The starting design is a 122-residue nanobody set against a VaFE repeat-containing surface-anchored protein from Actinomycetes, possibly a single domain of it. All three CDR loops take part, covering a patch of the target's strands and the loops beside them. Every structure and binding outcome here is a computer prediction, not a measurement.

Target sequence: MTSKKVEPKNPVIKTKASLDGDQVKAGAKVVDTVSYEDLIPGKEYTLSAQLINKADESVVGEGSAKFTPEQASGSTKVEIVVNDSVKGVVESAVAFETLTSAVVDKDGNEVSEETKIA

Starting design: QVQLVESGGGSAQPGGSLRLSCAVSGSLFNLLRLGWFRQAPGKQRELVARIFSGDGFINYADSVKGRFTISRDNGWNTVYLQSNSLKPEDSAVYYCNVRDFYPTRRDFYDYWGQGTQVTVSS

Predicted complex (target, then binder):
């Protein structure tokens, strides 16, 4: 199946994560605020986020949010809850994100499977 | 396909320098970090240096701190290792590594280069 080409788009996301509380430990909440540009209003997107312990590169938390933007640019939030299996405090962590859609690609073409946008 | 091609290896005198490069090509990925690892004969592969894409944080092995510097281009398509004040114990095959994350599989993929030999004369 090939999508019909449309005008090029350059979807971009920028992120800022904040911790609710003082420490990254089991059950802690990290709120990841994601700004976006050049999305297609009315189409559903999925934002996936992972929190990584930099010491051993393990995934210590995950979050996901679906949203349908009303405008091409805006912001949304993803909450990451640190896994119950995490022991002690994670001293150094990084979050990173992927934006996908099951209905549209980055250029605005219809798709039938989850496609990376940004 | 993601491909990693190392270059810049070779022979050096003690106290000398080499600059290793790794070109990363291929499809898109959700990059966690770029890294350099090395393996000497009869030893386990060990981390030399890595740089995280999210915040630019850099780790070095204690054995290379102050002598080696990891860096990358603005697009994260090339990672470098400036290796100064080389010692015979730095002799090893050096591997470039990219750790990528695939959210649909909830798993990391490691991509490795074929390695480049660094040999420091004793």
């Amino acid at each position: 199946m090939t999508s019909k080409k449309v005008e090029p788009k350059n979807p971009v996301i920028k992120t800022k994560a904040s911790l609710d509380g003082d420490q990254v430990k089991a059950g802690a909440k990290v709120v990841d605020t994601v700004s976006y540009e050049d999305l297609i209003p009315g189409k559903e997107y999925t934002l996936s986020a992972q929190l990584i312990n930099k010491a051993d590169e393990s995934v210590v938390g995950e979050g996901s949010a679906k949203f349908t933007p009303e405008q091409a640019s805006g912001s949304t939030k993803v909450e990451i809850v640190v896994n119950d299996s995490v022991k002690g405090v994670v001293e150094s962590a990084v979050a990173f994100e992927t934006l996908t859609s099951a209905v549209v690609d980055k250029d605005g073409n219809e798709v039938s499977e989850e496609t990376k946008i940004a | 396909q993601v491909q990693l091609v190392e270059s810049g290896g070779g022979s050096a005198q003690p106290g000398g320098s080499l600059r290793l490069s790794c070109a990363v090509s291929g499809s898109l990925f959700n990059l966690l970090r770029l890294g350099w690892f090395r393996q000497a004969p009869g030893k386990q592969r060990e981390l030399v240096a890595r740089i995280f894409s999210g915040d630019g944080f850099i780790n070095y092995a204690d054995s290379v701190k102050g002598r080696f510097t990891i860096s990358r281009d603005n697009g994260w398509n090339t990672v470098y290792l400036q290796s100064n004040s080389l010692k015979p114990e730095d002799s090893a095959v050096y591997y470039c590594n990219v750790r990528d994350f695939y959210p649909t599989r909830r798993d990391f993929y490691d991509y490795w280069g074929q390695g480049t030999q660094v040999t420091v004369s004793s």

Numbering is sequential along each chain and follows no antibody scheme. Binder residues R33, R50 and R99 form salt bridges with the target loop residue E57, while binder F52, D55 and F57 gather around target K54. On the strands, binder N30, L32 and F101 lie against target F96, and binder F108 covers target I52 and the nearby V59.

## Variant 1: F29N/N30M/R33N/R50Y

In the binder, F29 makes a backbone hydrogen bond to target K116, N30 hydrogen-bonds to target T98, and R33 and R50 pair with target E57. Introduce F29N/N30M/R33N/R50Y and what you get is a steep decline in predicted binding. No reliable pose emerges. Removing positive charge around the target's glutamate is a plausible cause, though the mutations cannot be separated.

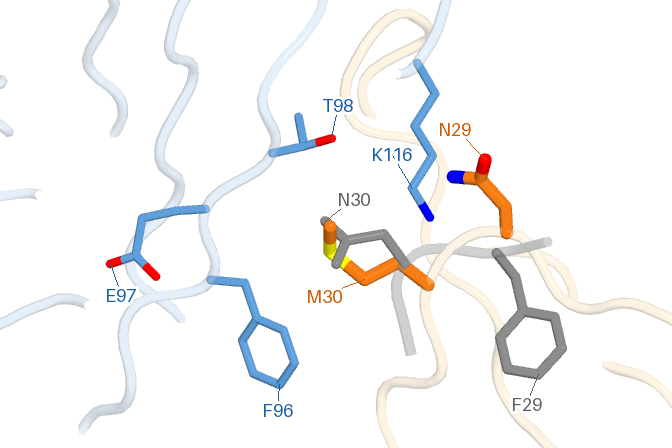
N30M and F29N near target F96, T98 and K116, with old side chains gray, new ones orange and target residues blue. These views use one predicted model apiece and draw its polar contacts as dashes; the description keeps to bonds found in a majority of the models.

## Variant 2: F52I/P103L

Binder F52 rests against target K54 and E57, and binder P103 against target T98. Introducing F52I/P103L lowers the predicted affinity. L103 keeps the proline's contact, but I52 of the binder no longer reaches target K54, and binder L32 leaves target I52. The smaller, branched side chain probably covers the lysine less well than a flat ring.

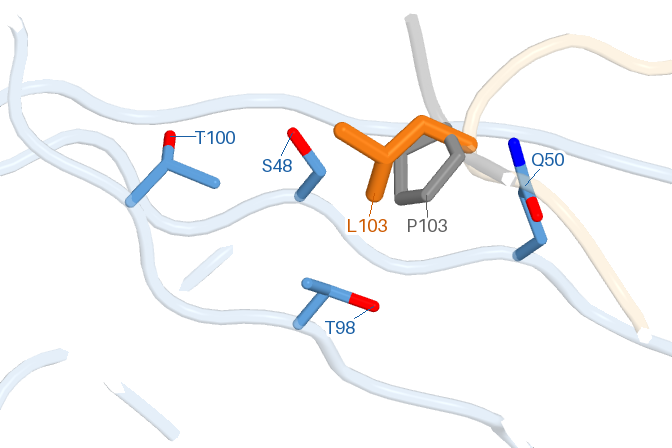
P103L beside target S48, Q50, T98 and T100.

## Variant 3: F52M/R106F

Binder F52, on target K54 and E57, now changes along with R106, which forms a salt bridge with target E62. With F52M/R106F, the computed affinity falls sharply. The binder cannot be placed with confidence, so the cost could lie in the lost ring, the lost charge or both.

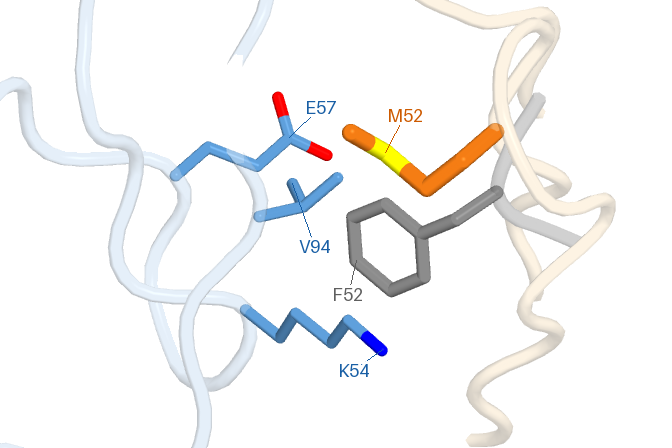
F52M beside target K54, E57 and V94.

## Variant 4: R50K/F57M/R99T/F108K

Binder R50 and R99 pair with target E57, binder F57 leans on target K54, and binder F108 covers target I52 and V59. Introduce R50K/F57M/R99T/F108K and the result is a large drop in predicted binding. There is no dependable pose to inspect. Weakening the arginine cluster and putting a charge on a hydrophobic patch could both contribute.

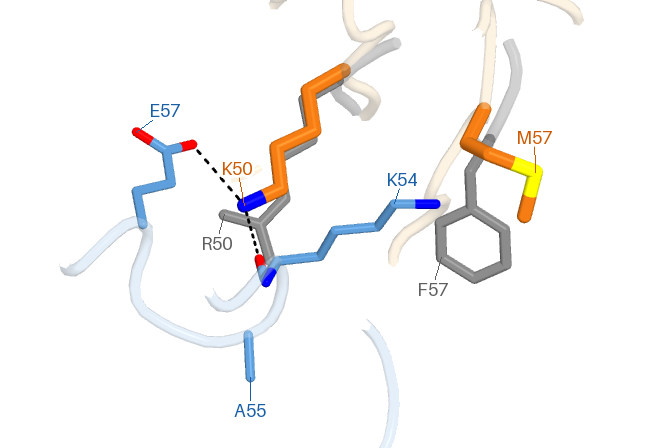
R50K and F57M near target K54, A55 and E57.

## Variant 5: F101Y/T104R

Binder F101 lies on target Q50 and F96, while binder T104 has no lasting partner. Introducing F101Y/T104R raises the predicted affinity, and this variant replaces the start as the best design so far. Y101 keeps the ring's contacts, and R104 reaches target E114. The added hydroxyl or the longer, positive side chain may help, but neither is tested alone.

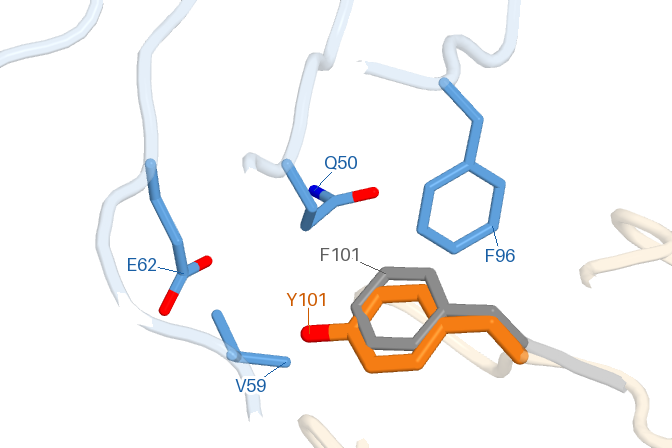
F101Y among target Q50, V59, E62 and F96.

## Variant 6: F29S/L31I/Y102L/P103I

In the updated binder, F29 touches target T98 and keeps its backbone bond to target K116. Binder L31 grazes target F96, binder Y102 has no steady contact, and binder P103 only brushes target S48, Q50 and T98. With F29S/L31I/Y102L/P103I, the modelled affinity rises, and all four mutations are carried forward.

S29 preserves the backbone bond, which needs no particular side chain. I103 spreads over target T98, T100, E114 and K116, and binder N30, R50 and R99 also gain contacts. Fuller packing by isoleucine against threonine methyl groups and the lysine's carbon chain is a likely, though unisolated, contributor.

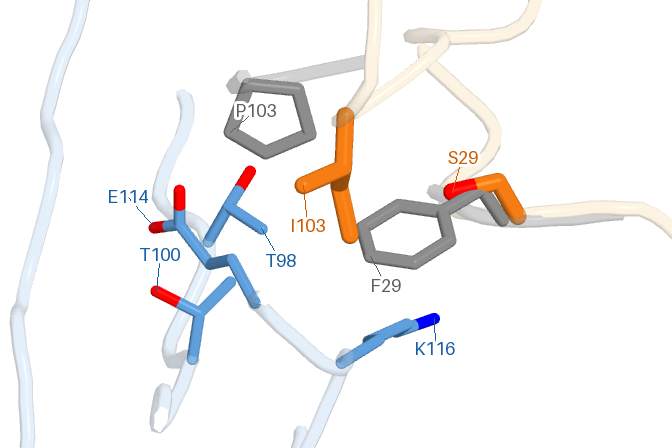
P103I and F29S near target T98, T100, E114 and K116, with the old binder laid onto the new pose.

## Variant 7: N30S/R50L/D55N/Y101F

Binder N30 hydrogen-bonds to target T98 and the E97 backbone. Binder R50 and D55 pair with target E57 and K54 respectively, and binder Y101 lies on target Q50 and F96. Introduce N30S/R50L/D55N/Y101F and you get much weaker predicted binding. No convincing pose remains. Each mutation shortens a polar side chain or removes a charge or hydroxyl, suggesting that polar pairing helps position the binder.

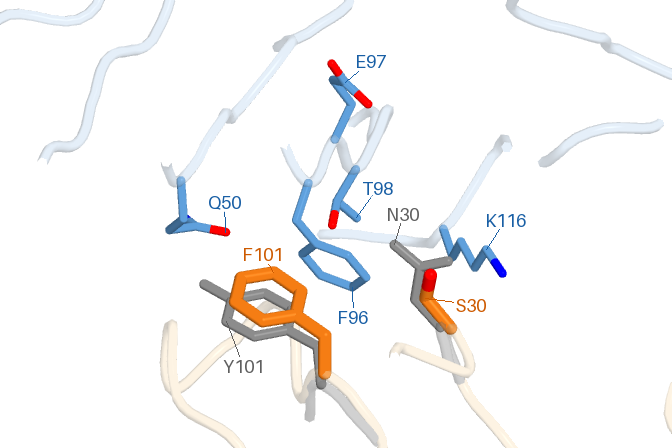
N30S and Y101F near target Q50, F96, E97 and T98, with the variant laid onto the earlier design's pose.

## Variant 8: I31L/F108Y

Binder I31 skims target F96, and binder F108 now sits on target I52 and F96. Introducing I31L/F108Y lowers the expected affinity. L31 stays peripheral, while Y108 hydrogen-bonds to target Q50 and touches target V59 and F96 but leaves I52. A salt bridge from binder R106 to target E114 also disappears. The new hydrogen bond may not repay these losses.

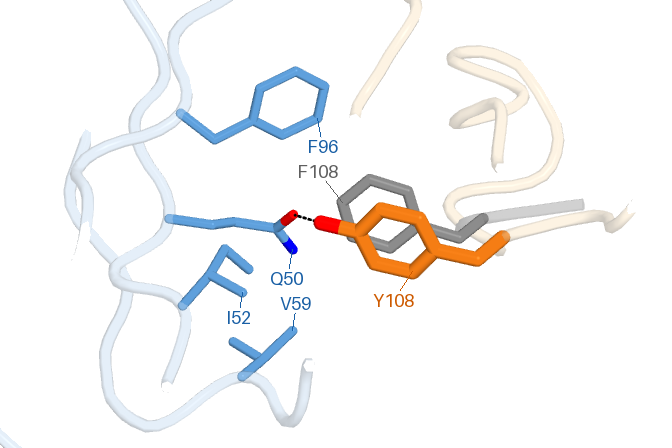
F108Y among target Q50, I52, V59 and F96.

## Variant 9: S29F/G54R/Y101F/I103P

Three binder positions revert: S29, backbone-bonded to target K116; Y101, on target Q50 and F96; and I103, on the patch around target T100. Binder G54, with no stable contact, becomes arginine. With S29F/G54R/Y101F/I103P, the predicted affinity stays about where it was, and the variant is not kept.

R54 reaches target V94, F96 and E97, and binder F29 and F101 both gain packing on target T98, whereas binder P103 loses hold of the target. Gains and losses may be cancelling.

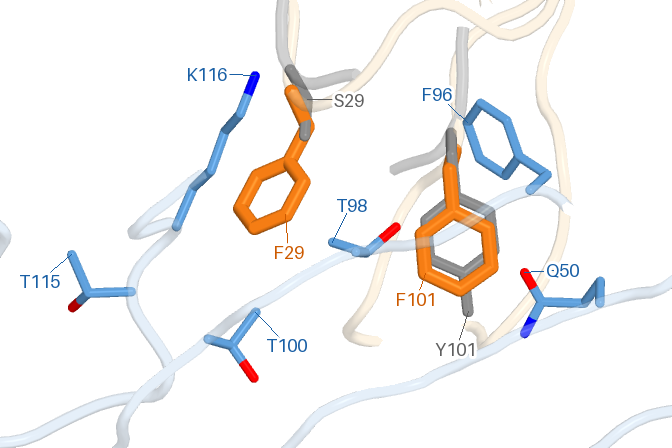
Y101F and S29F near target Q50, F96, T98, T100 and K116.

## Variant 10: F57T/R99K

Binder F57 leans on target K54, and binder R99 pairs with target E57. Introduce F57T/R99K and what you get is no real shift in predicted binding, so neither is adopted. T57 hydrogen-bonds to the target's lysine, and K99 retains the salt bridge. Each replacement seems to offer another way to hold the same partner.

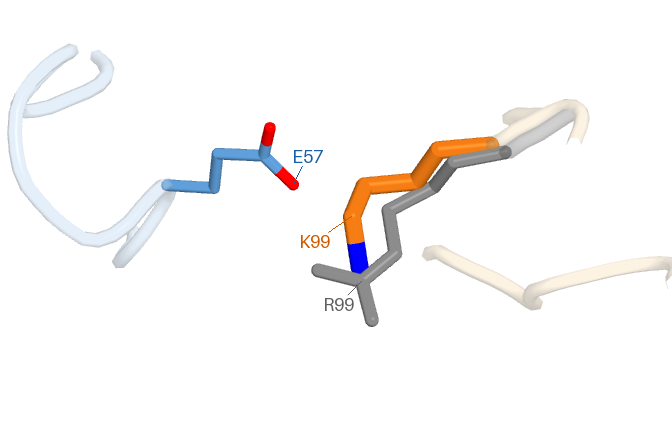
R99K beside target E57.

## Variant 11: I31N/F52W/D55V/R106Y

Binder I31 grazes target F96, and binder F52 covers target K54 and E57. Binder D55 and R106 form salt bridges with target K54 and E114 respectively. Introducing I31N/F52W/D55V/R106Y lowers the computed affinity.

The binder adopts a different pose. Its N31 bonds to the target E97 backbone, its W52 extends to target I52, V94 and F96, and its Y106 settles around target E62, while its V55 finds no partner. The added packing apparently fails to offset the lost salt bridges or the altered fit.

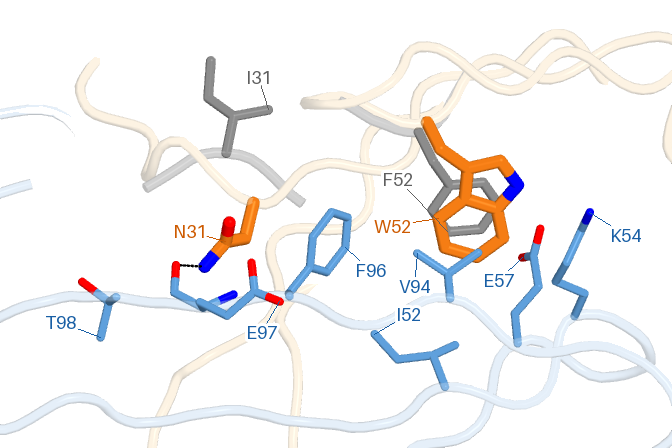
F52W and I31N near target I52, K54, E57, V94, F96 and E97.

## Variant 12: N30S/L32F/R99E/I103H

In the binder, N30 bonds to target E97 and T98, L32 touches target F96, R99 pairs with target E57, and I103 covers the patch around target T100. With N30S/L32F/R99E/I103H, the predicted affinity falls steeply. The pose is too uncertain to read. Repulsion between the new glutamate and target E57 is one likely problem, and shortening N30 is another.

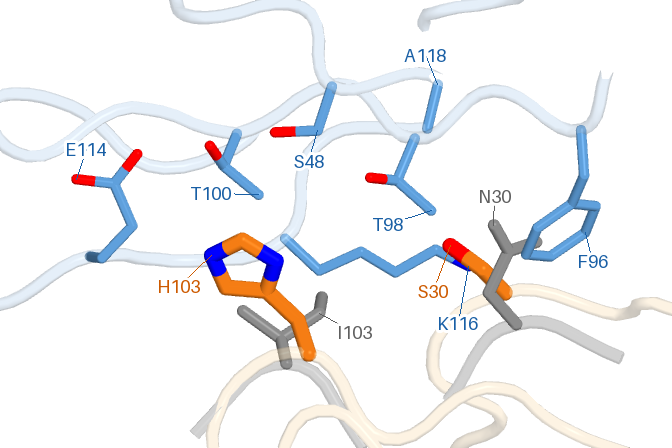
N30S and I103H near target F96, T98, T100, E114 and K116.

## Variant 13: L32V/R33K

Binder L32 rests on target F96, and its neighbour R33 forms a salt bridge with target E57. Introduce L32V/R33K and the result is a large decline in modelled binding. Both new residues keep those contacts. Elsewhere some contacts are gained, but binder N30 loses its bond to the target E97 backbone and binder F108 leaves target I52. The shorter side chains may subtly reseat the binder, though the contacts do not explain so large a drop.

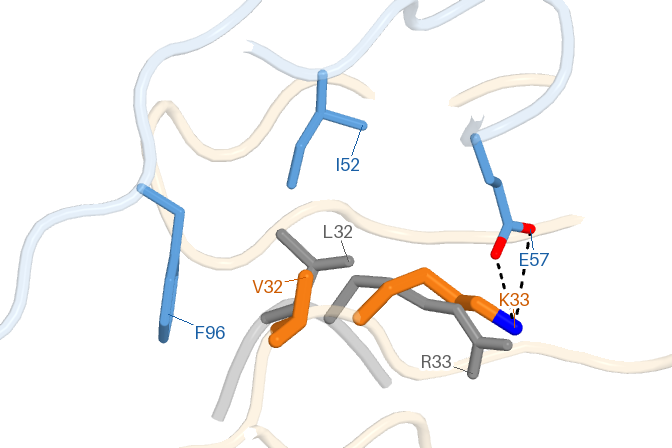
L32V and R33K beside target I52, E57 and F96.

## Variant 14: I31L/R99H

Binder I31 lies at the fringe of target F96, and binder R99 pairs with target E57. Introducing I31L/R99H lowers the predicted affinity. L31 remains marginal, H99 hardly reaches the glutamate, and binder R106 loses its bridge to target E114. Histidine, shorter and mostly neutral, probably cannot supply the charge that arginine or lysine delivers here.

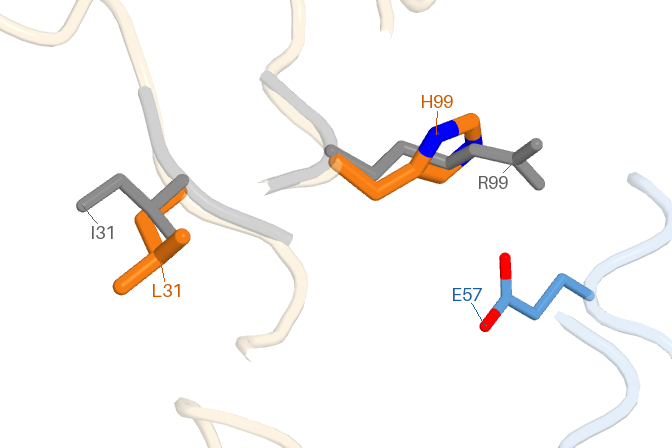
R99H and I31L, shown with target E57.

## Variant 15: G54R

Binder G54 has no side chain and no steady contact with the target. With G54R alone, the predicted affinity rises, giving a new best design so far. R54 lies across target V94 and F96, forms a salt bridge with target E97 and hydrogen-bonds to its backbone. Binder D55 also gains contact with target V94.

Arginine appears to suit this spot because its carbon chain covers hydrophobic surface while its charged tip meets an acid. This also suggests that the reversions in variant 9 together masked its benefit.

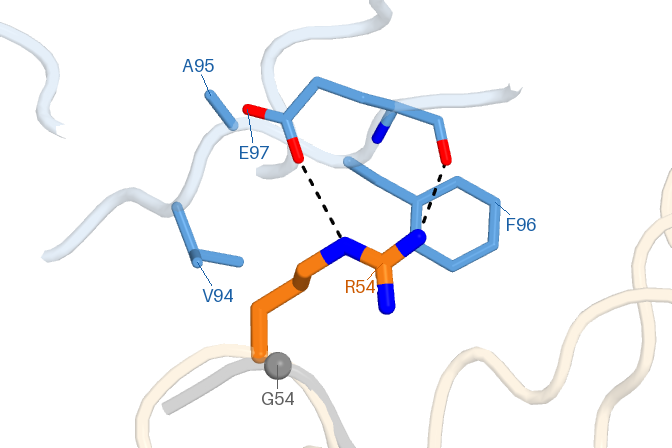
G54R beside target V94, A95, F96 and E97.

## Variant 16: N30R/R50F/F57W/R99I

Binder N30 bonds to target E97 and T98, binder R50 and R99 pair with target E57, and binder F57 touches target K54. Introduce N30R/R50F/F57W/R99I and you get far poorer predicted binding. No trustworthy pose is found. Hydrophobic replacements cannot balance the target's glutamate, and arginine may be too long for the asparagine's site.

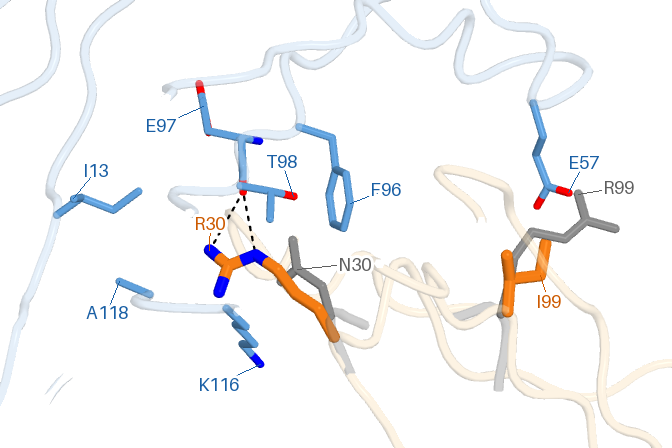
N30R and R99I near target E57, F96, E97, T98 and K116.

## Variant 17: L32F

Binder L32 sits against target F96. Introducing L32F lowers the computed affinity. The ring keeps that contact and adds target I52, E57 and V94, while binder D55 loses touch with target V94. More contact need not mean a better fit, and the larger side chain probably crowds the centre of the interface.

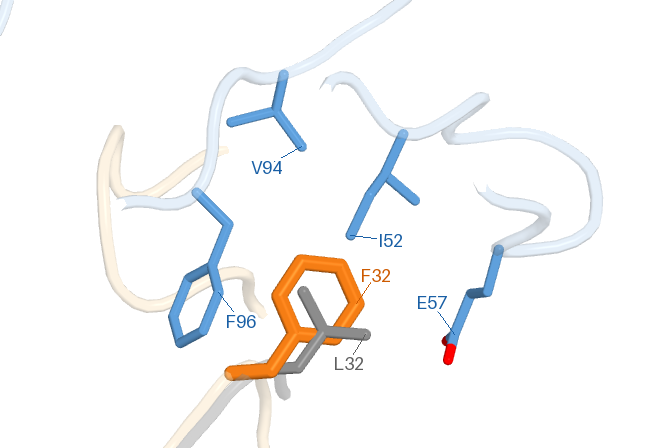
L32F among target I52, E57, V94 and F96.

## Variant 18: I31L/R104G

Binder I31 only brushes target F96, and binder R104 now forms a salt bridge with target E113. With I31L/R104G, the expected affinity is essentially unchanged, and the best design so far stands. L31 is just as peripheral, and G104 makes no lasting contact. The lost salt bridge seems to be worth little, perhaps because water competes for it.

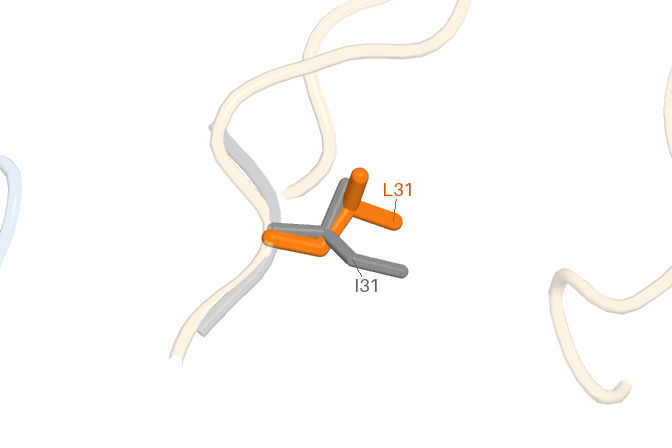
I31L, with no target residue close enough to be drawn.

## Variant 19: S29I/N30L/F57K/I103Q

Binder S29 bonds through its backbone to target K116, and binder N30 bonds to target E97 and T98. Binder F57 leans on target K54, and binder I103 on target T98, T100 and K116. Introduce S29I/N30L/F57K/I103Q and what you get is a sharp decline in predicted binding. The binder has no well-defined placement. Leucine cannot make asparagine's side-chain hydrogen bonds, and the new lysine may repel target K54, but neither cause is isolated.

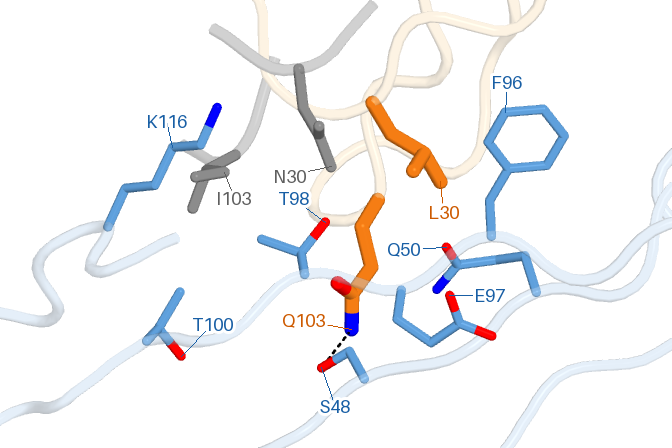
N30L and I103Q near target F96, E97, T98, T100 and K116.

## The resulting design and what the target favors

The best design overall is variant 15, which carries F29S/L31I/G54R/F101Y/Y102L/P103I/T104R and is predicted to bind far better than the start.

Final design: QVQLVESGGGSAQPGGSLRLSCAVSGSLSNILRLGWFRQAPGKQRELVARIFSRDGFINYADSVKGRFTISRDNGWNTVYLQSNSLKPEDSAVYYCNVRDYLIRRRDFYDYWGQGTQVTVSS

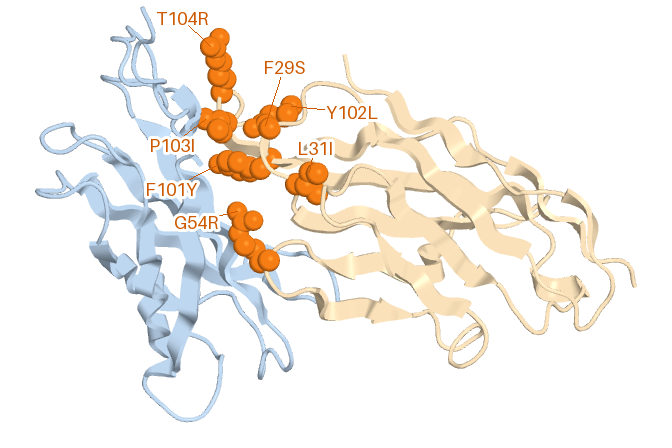
The whole final complex, with the target pale blue, the binder pale orange and side chains that differ from the start as orange spheres.

The predictions favor long, positive side chains around target E57, supplied by binder R33, R50 and R99. Lysine appears acceptable at 99, but every variant that alters 33 or 50 fares far worse, always with other mutations present. Beside this cluster, target K54 is well served by binder F52 and D55, with either a ring or a threonine at binder position 57.

On the strands, the predictions favor hydrophobic packing combined with well-placed polar groups. Binder R54, reaching across target V94 and F96 to E97, is the only gain traced to a single mutation. Binder N30 supplies hydrogen bonds to target E97 and T98. Around target F96 and I52, the preferred binder residues are leucine at 32, an aromatic ring at 101 and phenylalanine at 108, while isoleucine at 103 suits target T98, T100 and K116. Binder positions 31 and 104 seem more forgiving.

The changes to avoid, by these predictions, are removing or reversing the positive charge near target E57, enlarging binder L32, and giving up the polar contacts of binder N30 or D55 for hydrophobic bulk.